# Recognition of a ThiS family protein by an antibody Fv

The target is a ThiS family protein from Actinomycetes, or possibly one domain of it. Its binding site consists of strands bearing both hydrophobic and charged side chains, together with neighbouring loops.

Target sequence: MRENDGDTVGVQVRFFAAAAEAAGTDVATVQVARDLSVAETAAQAGGCGSDLNRVLSISSYLVGGLRESGQKRLADLDDLTDLTIDVLPPFAGG

Starting Fv: VH: QVQLVQSGAEVKKPGASVKVSCKGSGYTFTDYWMHWVRQAPGQRLEWIGEIYPDVGATKYNQKFKGRVTLTVDISASTAYMELSSLRSEDTAVYYCARFRYFRPGTGTLDIWGQGTLVTVSS VL: DVVMTQSPLSLPVTPGEPASISCRSSQSLLTSNGYSTLNWYLQKPGQSPQLLIYGVSNRFSGVPDRFSGSGSGTDFTLKISRVEAEDVGVYYCMQSSPTSYTFGQGTKVEIK

Computed backbone of the complex, before any changes:
């Protein structure tokens, strides 16, 4: 990973359903480089397991409550303060 | 004007189920999390859970997990909360409330339904 | 679970006088980079709750500037600089976090 010191973003990630099971948690907070995508940020927050990566590849994402592509780079978002990502995999049940 | 209109009061026996509806109008129903909160007589408000109507994603207060199910009917702009295996301590006013982000990372419940009294008595 | 404790539980006030309501959390709300926060609601008699303050200190649209919120960590305060008759009701603090939302017991404000 290539990074600039001081060029990191604090991100809260909430995991739902299969994503929470694969991550082993409902929530994680990470500091990540601004050049990561939304999906890559979620992967890092959830421990980068292969089961999680599979779920993330089919998930929808909310960033600050707004629908966003998992491929969107954090650096390309309009506002990076108090950044929150919701990972919403295809939902099978309640 | 944004409104949440809930179904009418219910009287149930212990062990039954209740399903409360909450119809949203004046806004795009699928763009906002819908939350459910209850208030037993003389007690504090208690969060039950949330649902994102667009995809049906839910999260529940662990106290209610296993007894509560949140669903939506997008075509009717209506959210539902079903609570099963009712007990007398479930007697409360049940509210739906819309969650709004005012900015990324900052949001809370901005618009509440009028409340639905559910009475559980033997 | 985060427990929210309000004080006082009953607050009789004289119109035109200031009022202050305290809310304390059992855990610091600073621990998640601002991802946990504190909100204030008013439930007027016979009505559902209405939002007053979000994110500790931000007034919701239409809320008069006599209402202000402050605090950090575990200790939070709602102040009403000059209480009016329409301000009666039960005031609740609420913490929001990624996994839960919890309310204080409420503070009943009434005209004495």

Numbering runs sequentially along each chain and follows no antibody convention. All structures and effects on binding are computed rather than measured.

In the starting complex, heavy Trp33, Tyr52, Val55 and Ala57 cover a hydrophobic patch formed by target Phe16, Leu62, Leu88 and Phe91. Heavy Glu50 forms a salt bridge with target Arg14, while heavy Asp31 and Asp54 pair with target Arg67. The light chain rests against target Gln12, Arg14, Val27 and Asp82. Each variant is built from and compared with the reference, the best design so far, which is initially the starting Fv.

1. The predicted outcome of heavy A57Q/T58K is a large loss of target engagement. In the reference, heavy Ala57 sits in CDR-H2 against target Leu88 and Phe91, while heavy Thr58 only grazes target Phe16 and Phe91. The variant cannot be placed reliably on the target. A longer, polar glutamine may fit poorly against this hydrophobic surface, but its effect cannot be separated from that of the lysine.

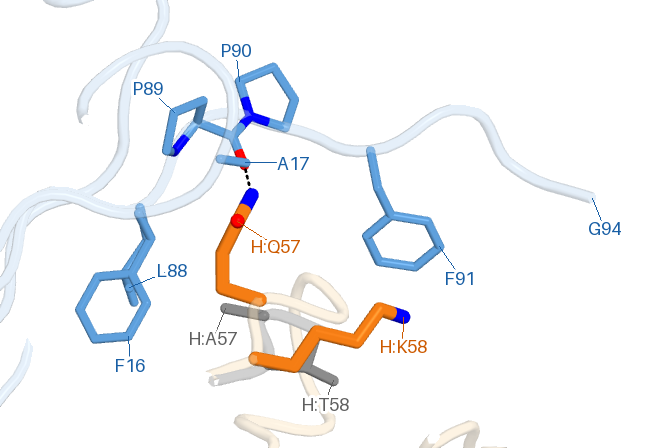
Heavy A57Q/T58K near target Phe16, Leu88 and Phe91, with old side chains in gray, new ones in orange and target residues in blue. Dashes in these pictures mark polar contacts in a single prediction; only those that persist from model to model count as bonds in the text.

2. Heavy D54H is predicted to weaken binding greatly. The aspartate, in CDR-H2, lies against target Arg67 and forms a salt bridge with it, whereas the histidine variant has no dependable bound arrangement. Histidine is bulkier and carries no negative charge, so loss of the ion pair is a likely cause.

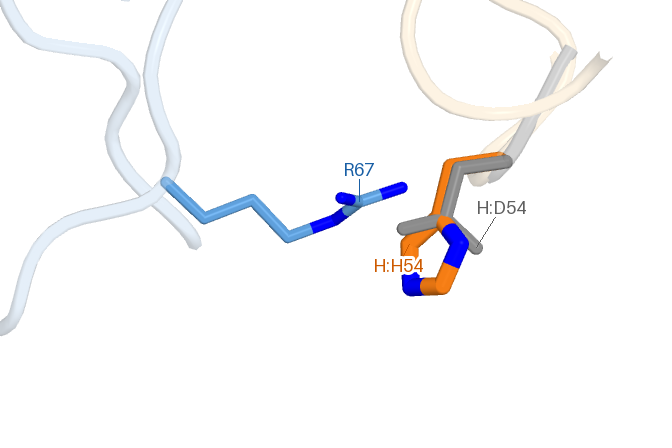
Heavy D54H beside target Arg67, with the variant superimposed on the earlier design's pose.

3. Following heavy Y52F/light Y35F, the target is expected to be bound better than by the reference. Heavy Phe52 keeps the tyrosine's packing against target Leu62 and Leu88, and in CDR-L1 light Phe35 lies against target Thr81 where the tyrosine met Asp82. Each replacement removes a hydroxyl and keeps the ring, which may make burial less costly, although neither can be credited alone. Both are carried forward in the new reference.

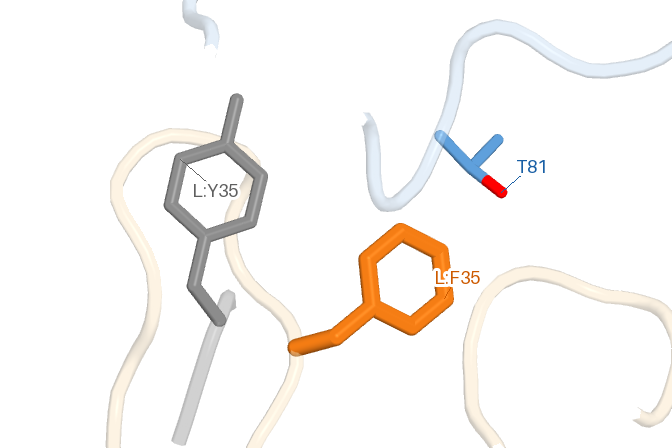
Light Y35F beside target Thr81, with the old binder superimposed on the new pose.

4. The binder bearing heavy E50W/G105R is predicted to hold the target far less well than the reference. Heavy Glu50 pairs with target Arg14, while heavy Gly105 in CDR-H3 has only glancing contact with target Thr81 and Asp82. No convincing complex emerges for the variant. Trading a salt-bridging carboxylate for a bulky indole is a plausible cause, though arginine in place of a flexible glycine could also disturb the loop.

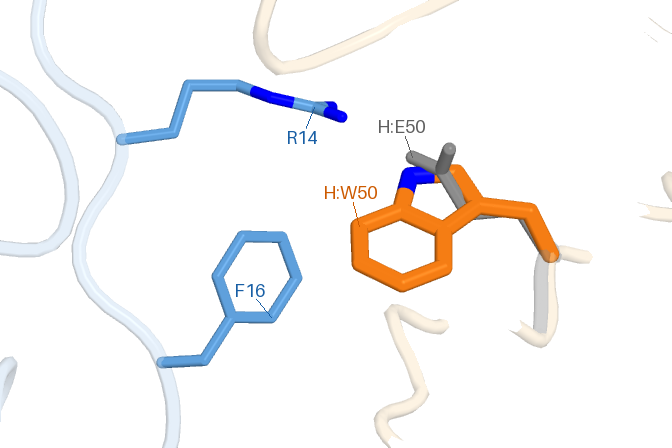
Heavy E50W near target Arg14 and Phe16, with the variant superimposed on the earlier design's pose.

5. For heavy A57F, the prediction is a large loss of affinity. The alanine methyl group touches target Phe91 in the reference, and with phenylalanine the binding geometry becomes uncertain. An aromatic ring might seem well matched to such a neighbour, but this single replacement suggests that the position has too little room for one.

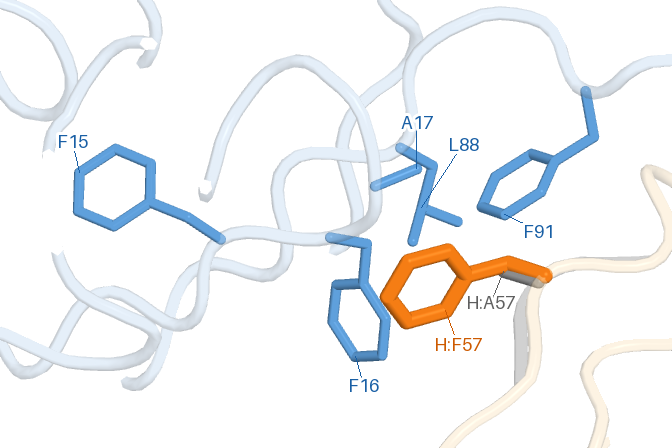
Heavy A57F among target Phe16, Leu88 and Phe91, with the variant superimposed on the earlier design's pose.

6. The computed outcome of heavy D54T is a large loss of engagement. The aspartate's salt bridge to target Arg67 is again given up, and no reliable complex results. Threonine is close to aspartate in size and can form hydrogen bonds, so its sharing the fate of histidine points to the missing charge more than to bulk.

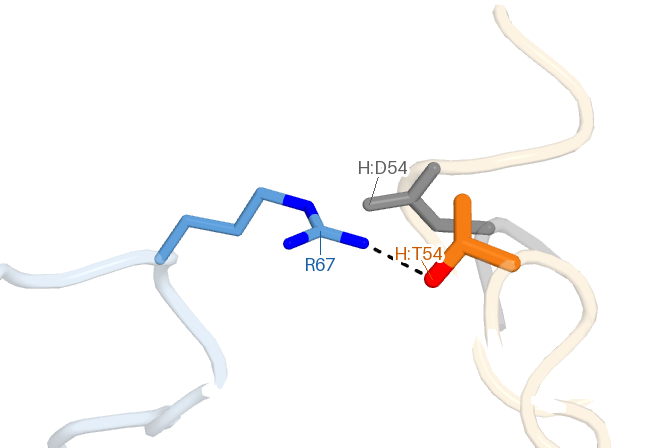
Heavy D54T beside target Arg67.

7. Heavy A57V/light F35V is expected to weaken binding severely. In the reference, heavy Ala57 meets target Phe91 and light Phe35 meets target Thr81; the contacts of the valines cannot be assigned with confidence. Branching may crowd heavy position 57, while the shorter side chain at light position 35 may no longer reach its partner. Either or both could account for the loss.

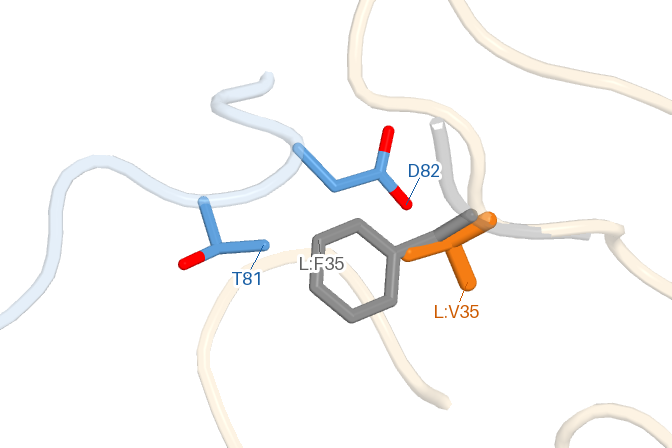
Light F35V near target Thr81 and Asp82.

8. Following heavy K59T/R103F, the target is predicted to be bound far more weakly than by the reference. Heavy Lys59 in CDR-H2 lies against target Phe16, and heavy Arg103 in CDR-H3 just brushes target Asp79. The variant has no well-defined placement. Threonine may be too short to reproduce the lysine's packing, and phenylalanine removes a positive charge near an acidic residue, but the two effects are not separated.

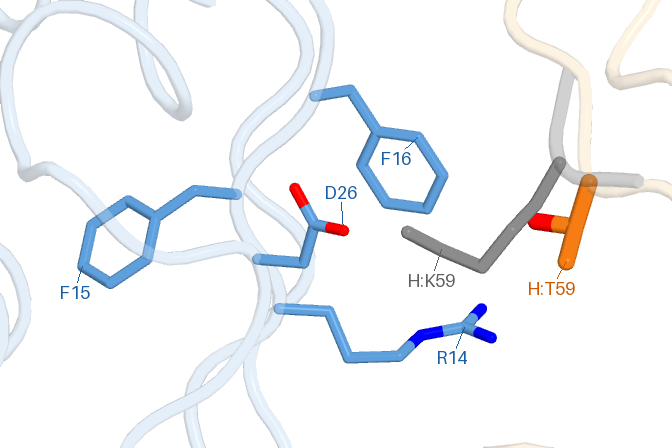
Heavy K59T near target Arg14, Phe15, Phe16 and Asp26.

9. The binder bearing heavy F99L is predicted to hold the target better than the reference. Neither phenylalanine nor leucine at this CDR-H3 position makes a persistent contact with the target, so direct contacts do not explain the gain. The smaller side chain may let the loop or its neighbours settle more favorably. This variant becomes the reference.

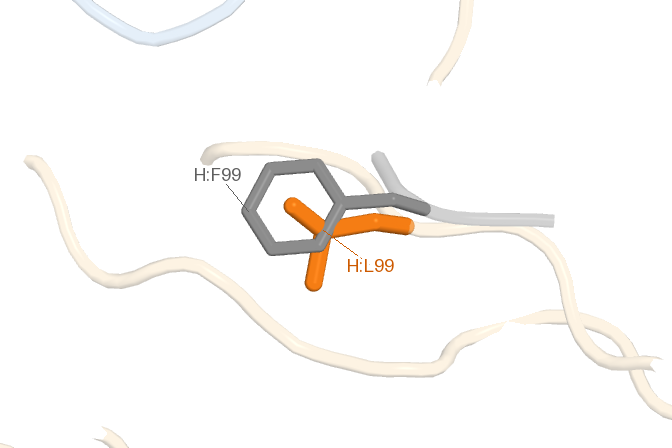
Heavy F99L, with no target residue near enough to be shown.

10. For heavy W33Y, the prediction is a loss of affinity. In the reference, this CDR-H1 tryptophan covers target Phe16 and Leu62 and forms a hydrogen bond with target Asp86. Tyrosine retains these partners and adds a hydrogen bond to target Arg14, so the contacts alone do not account for the loss. The broader indole may cover the hydrophobic patch more completely, outweighing an extra polar interaction.

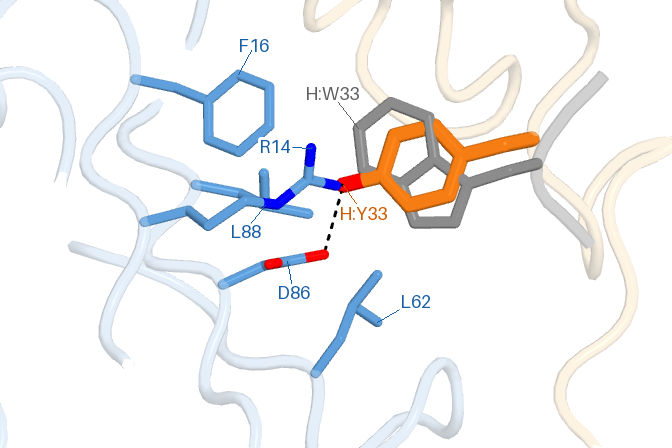
Heavy W33Y among target Arg14, Phe16, Leu62 and Asp86.

11. The modelled outcome of heavy W33Y/light N33T is a loss of engagement. Heavy Tyr33 again keeps the contacts with target Phe16, Leu62 and Asp86. In CDR-L1, light Asn33 forms a hydrogen bond to the backbone of target Gly10, whereas threonine touches and hydrogen-bonds to target Asp82. Elsewhere, heavy Lys59 gains a salt bridge with target Asp26, and heavy Pro104 replaces heavy Arg103 against target Asp79. The threonine evidently does not make up for losing the tryptophan, and its effect alone is unknown.

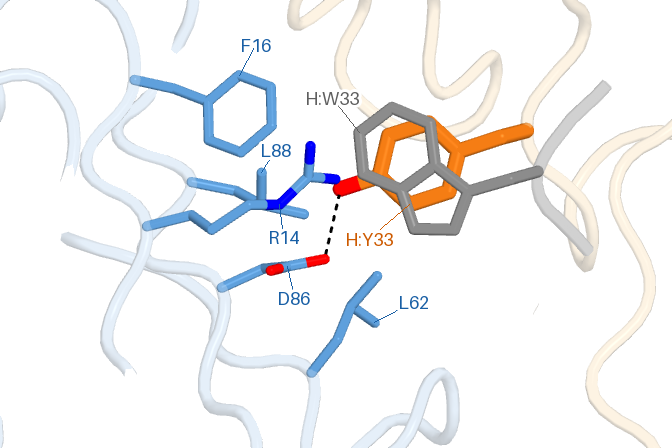
Heavy W33Y in the double variant, near target Phe16, Leu62 and Asp86.

12. Heavy A57Q/R103I is predicted to weaken binding greatly. In the reference, heavy Ala57 now nestles against target Phe16 and Phe91, and heavy Arg103 lies against target Asp79. The variant yields no trustworthy complex. Crowding at heavy position 57 would agree with the earlier replacements there, though exchanging arginine for a hydrocarbon side chain beside an aspartate may add to the cost.

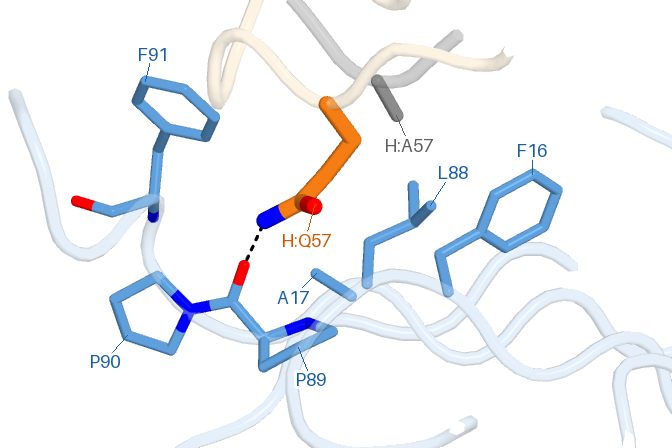
Heavy A57Q near target Phe16, Leu88 and Phe91.

13. Following light N33Y, the target is expected to be bound less well than by the reference. The asparagine's hydrogen bond to the backbone of target Gly10 gives way to packing against target Gly10, Thr29 and Val30, and the Fv shifts. Light Phe35 reaches target Val11, heavy Gly105 forms a main-chain hydrogen bond with target Asp82, and heavy Pro104 takes over from heavy Arg103 at target Asp79. The ring appears to be accommodated only at the price of a poorer overall fit.

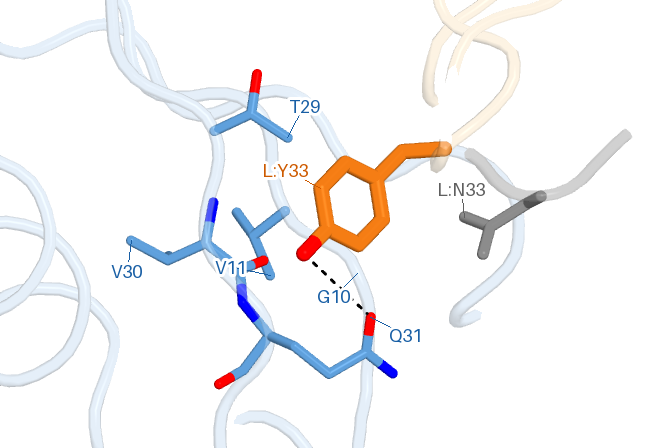
Light N33Y near target Gly10, Thr29 and Val30, with the old binder superimposed on the new pose.

14. The binder bearing light S96R/Y101L is predicted to hold the target better than the reference. Neither of the original CDR-L3 residues has a lasting contact with the target. Light Arg96 reaches target Asp82 to form a salt bridge, while light Leu101 still makes no consistent contact. The new ion pair is a plausible explanation, but an indirect contribution from the leucine cannot be excluded. Both replacements pass into the reference.

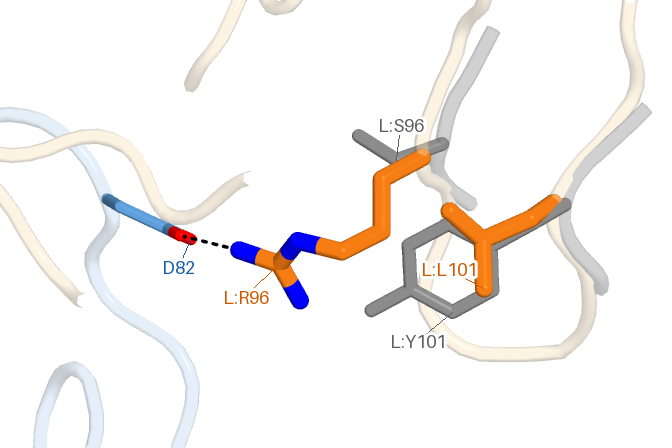
Light S96R/Y101L with target Asp82.

15. For light N33L, the prediction is a loss of affinity. In the current reference, the asparagine forms a hydrogen bond to the backbone of target Leu80. Leucine, similar in shape but nonpolar, instead lies against target Gly10, Val11, Gln12 and Thr29, and the Fv moves. Heavy Lys59 trades packing against target Arg14 for a salt bridge with target Asp26, heavy Arg103 loses its packing against target Asp79, and the bridge from light Arg96 to target Asp82 breaks. As with tyrosine, the added packing seems not to repay the lost hydrogen bond and the displacement.

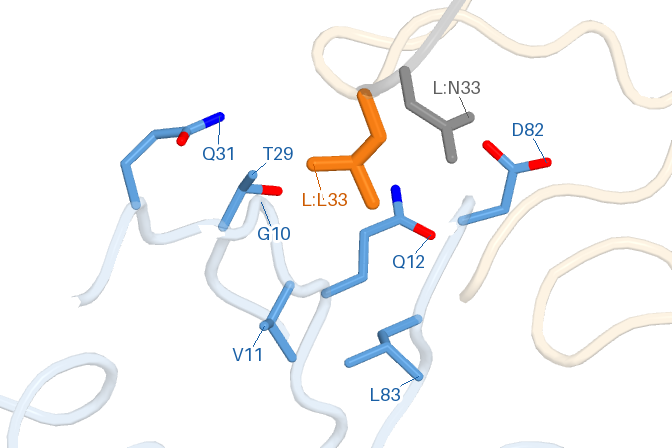
Light N33L near target Gly10, Val11, Gln12 and Thr29, with the old binder superimposed on the new pose.

16. The predicted outcome of heavy A57H/light T31G is a large loss of engagement. Where heavy Ala57 meets target Phe16 and Phe91, histidine contacts target Phe16, Leu88, Pro89 and Ala92 and hydrogen-bonds to the Pro89 backbone. Light Gly31 lacks the threonine's marginal contact with target Thr81. The Fv shifts, so that heavy Phe52, Lys59 and Pro104 gain contacts with target Arg67, Asp26 and Asp79, respectively, while heavy Val55, Lys59 and Arg103 lose their packing against target Leu88, Arg14 and Asp79. Bulk at heavy position 57 is again a likely cause, although the glycine may contribute.

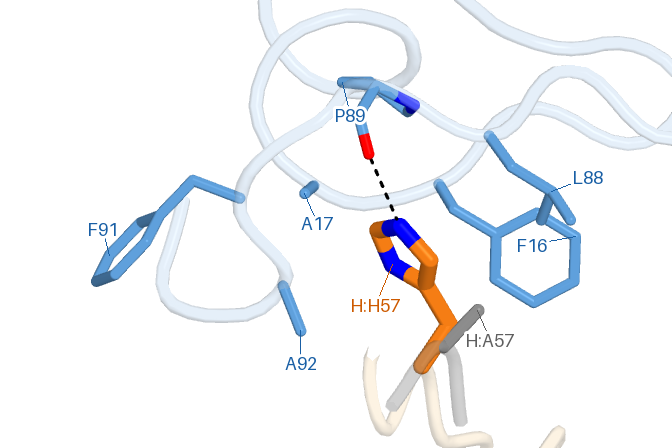
Heavy A57H among target Phe16, Leu88, Pro89, Phe91 and Ala92.

The best design is variant 14, which carries heavy Y52F/F99L and light Y35F/S96R/Y101L. It is predicted to bind far better than the starting Fv, and its interface is modelled with confidence.

Final Fv: VH: QVQLVQSGAEVKKPGASVKVSCKGSGYTFTDYWMHWVRQAPGQRLEWIGEIFPDVGATKYNQKFKGRVTLTVDISASTAYMELSSLRSEDTAVYYCARLRYFRPGTGTLDIWGQGTLVTVSS VL: DVVMTQSPLSLPVTPGEPASISCRSSQSLLTSNGFSTLNWYLQKPGQSPQLLIYGVSNRFSGVPDRFSGSGSGTDFTLKISRVEAEDVGVYYCMQRSPTSLTFGQGTKVEIK

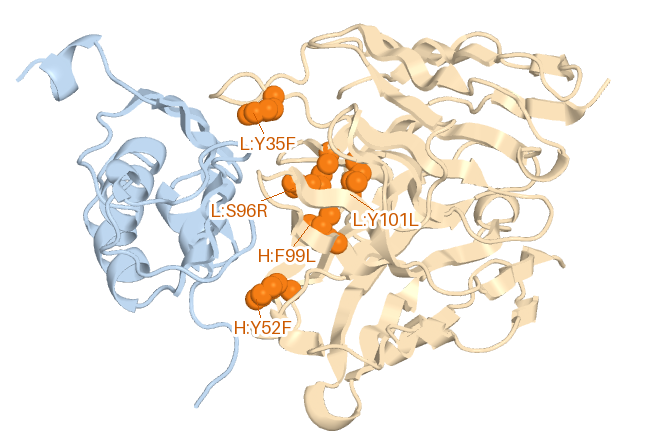
The whole final complex, with the target in pale blue, the binder in pale orange and the side chains that differ from the start as orange spheres.

The predictions favor a binder that closely covers target Phe16, Leu62, Leu88 and Phe91, using tryptophan at heavy 33, phenylalanine at heavy 52, valine at heavy 55 and a small alanine at heavy 57, with heavy Lys59 alongside. Around this patch they favor complementary charges: heavy Glu50 for target Arg14, heavy Asp31 and Asp54 for target Arg67, heavy Arg103 for target Asp79, and light Arg96 for target Asp82. Of these charged residues, only heavy Asp54 is tested in isolation. They also favor asparagine at light 33, where it can bond to the target backbone, and leucine over phenylalanine at heavy 99, apparently for indirect reasons.

The changes to avoid are enlarging heavy Ala57, removing the charge of heavy Asp54, reducing heavy Trp33 to tyrosine and placing a hydrophobic or aromatic side chain at light 33. On this target, new contacts that come with a displaced Fv go with weaker predicted binding.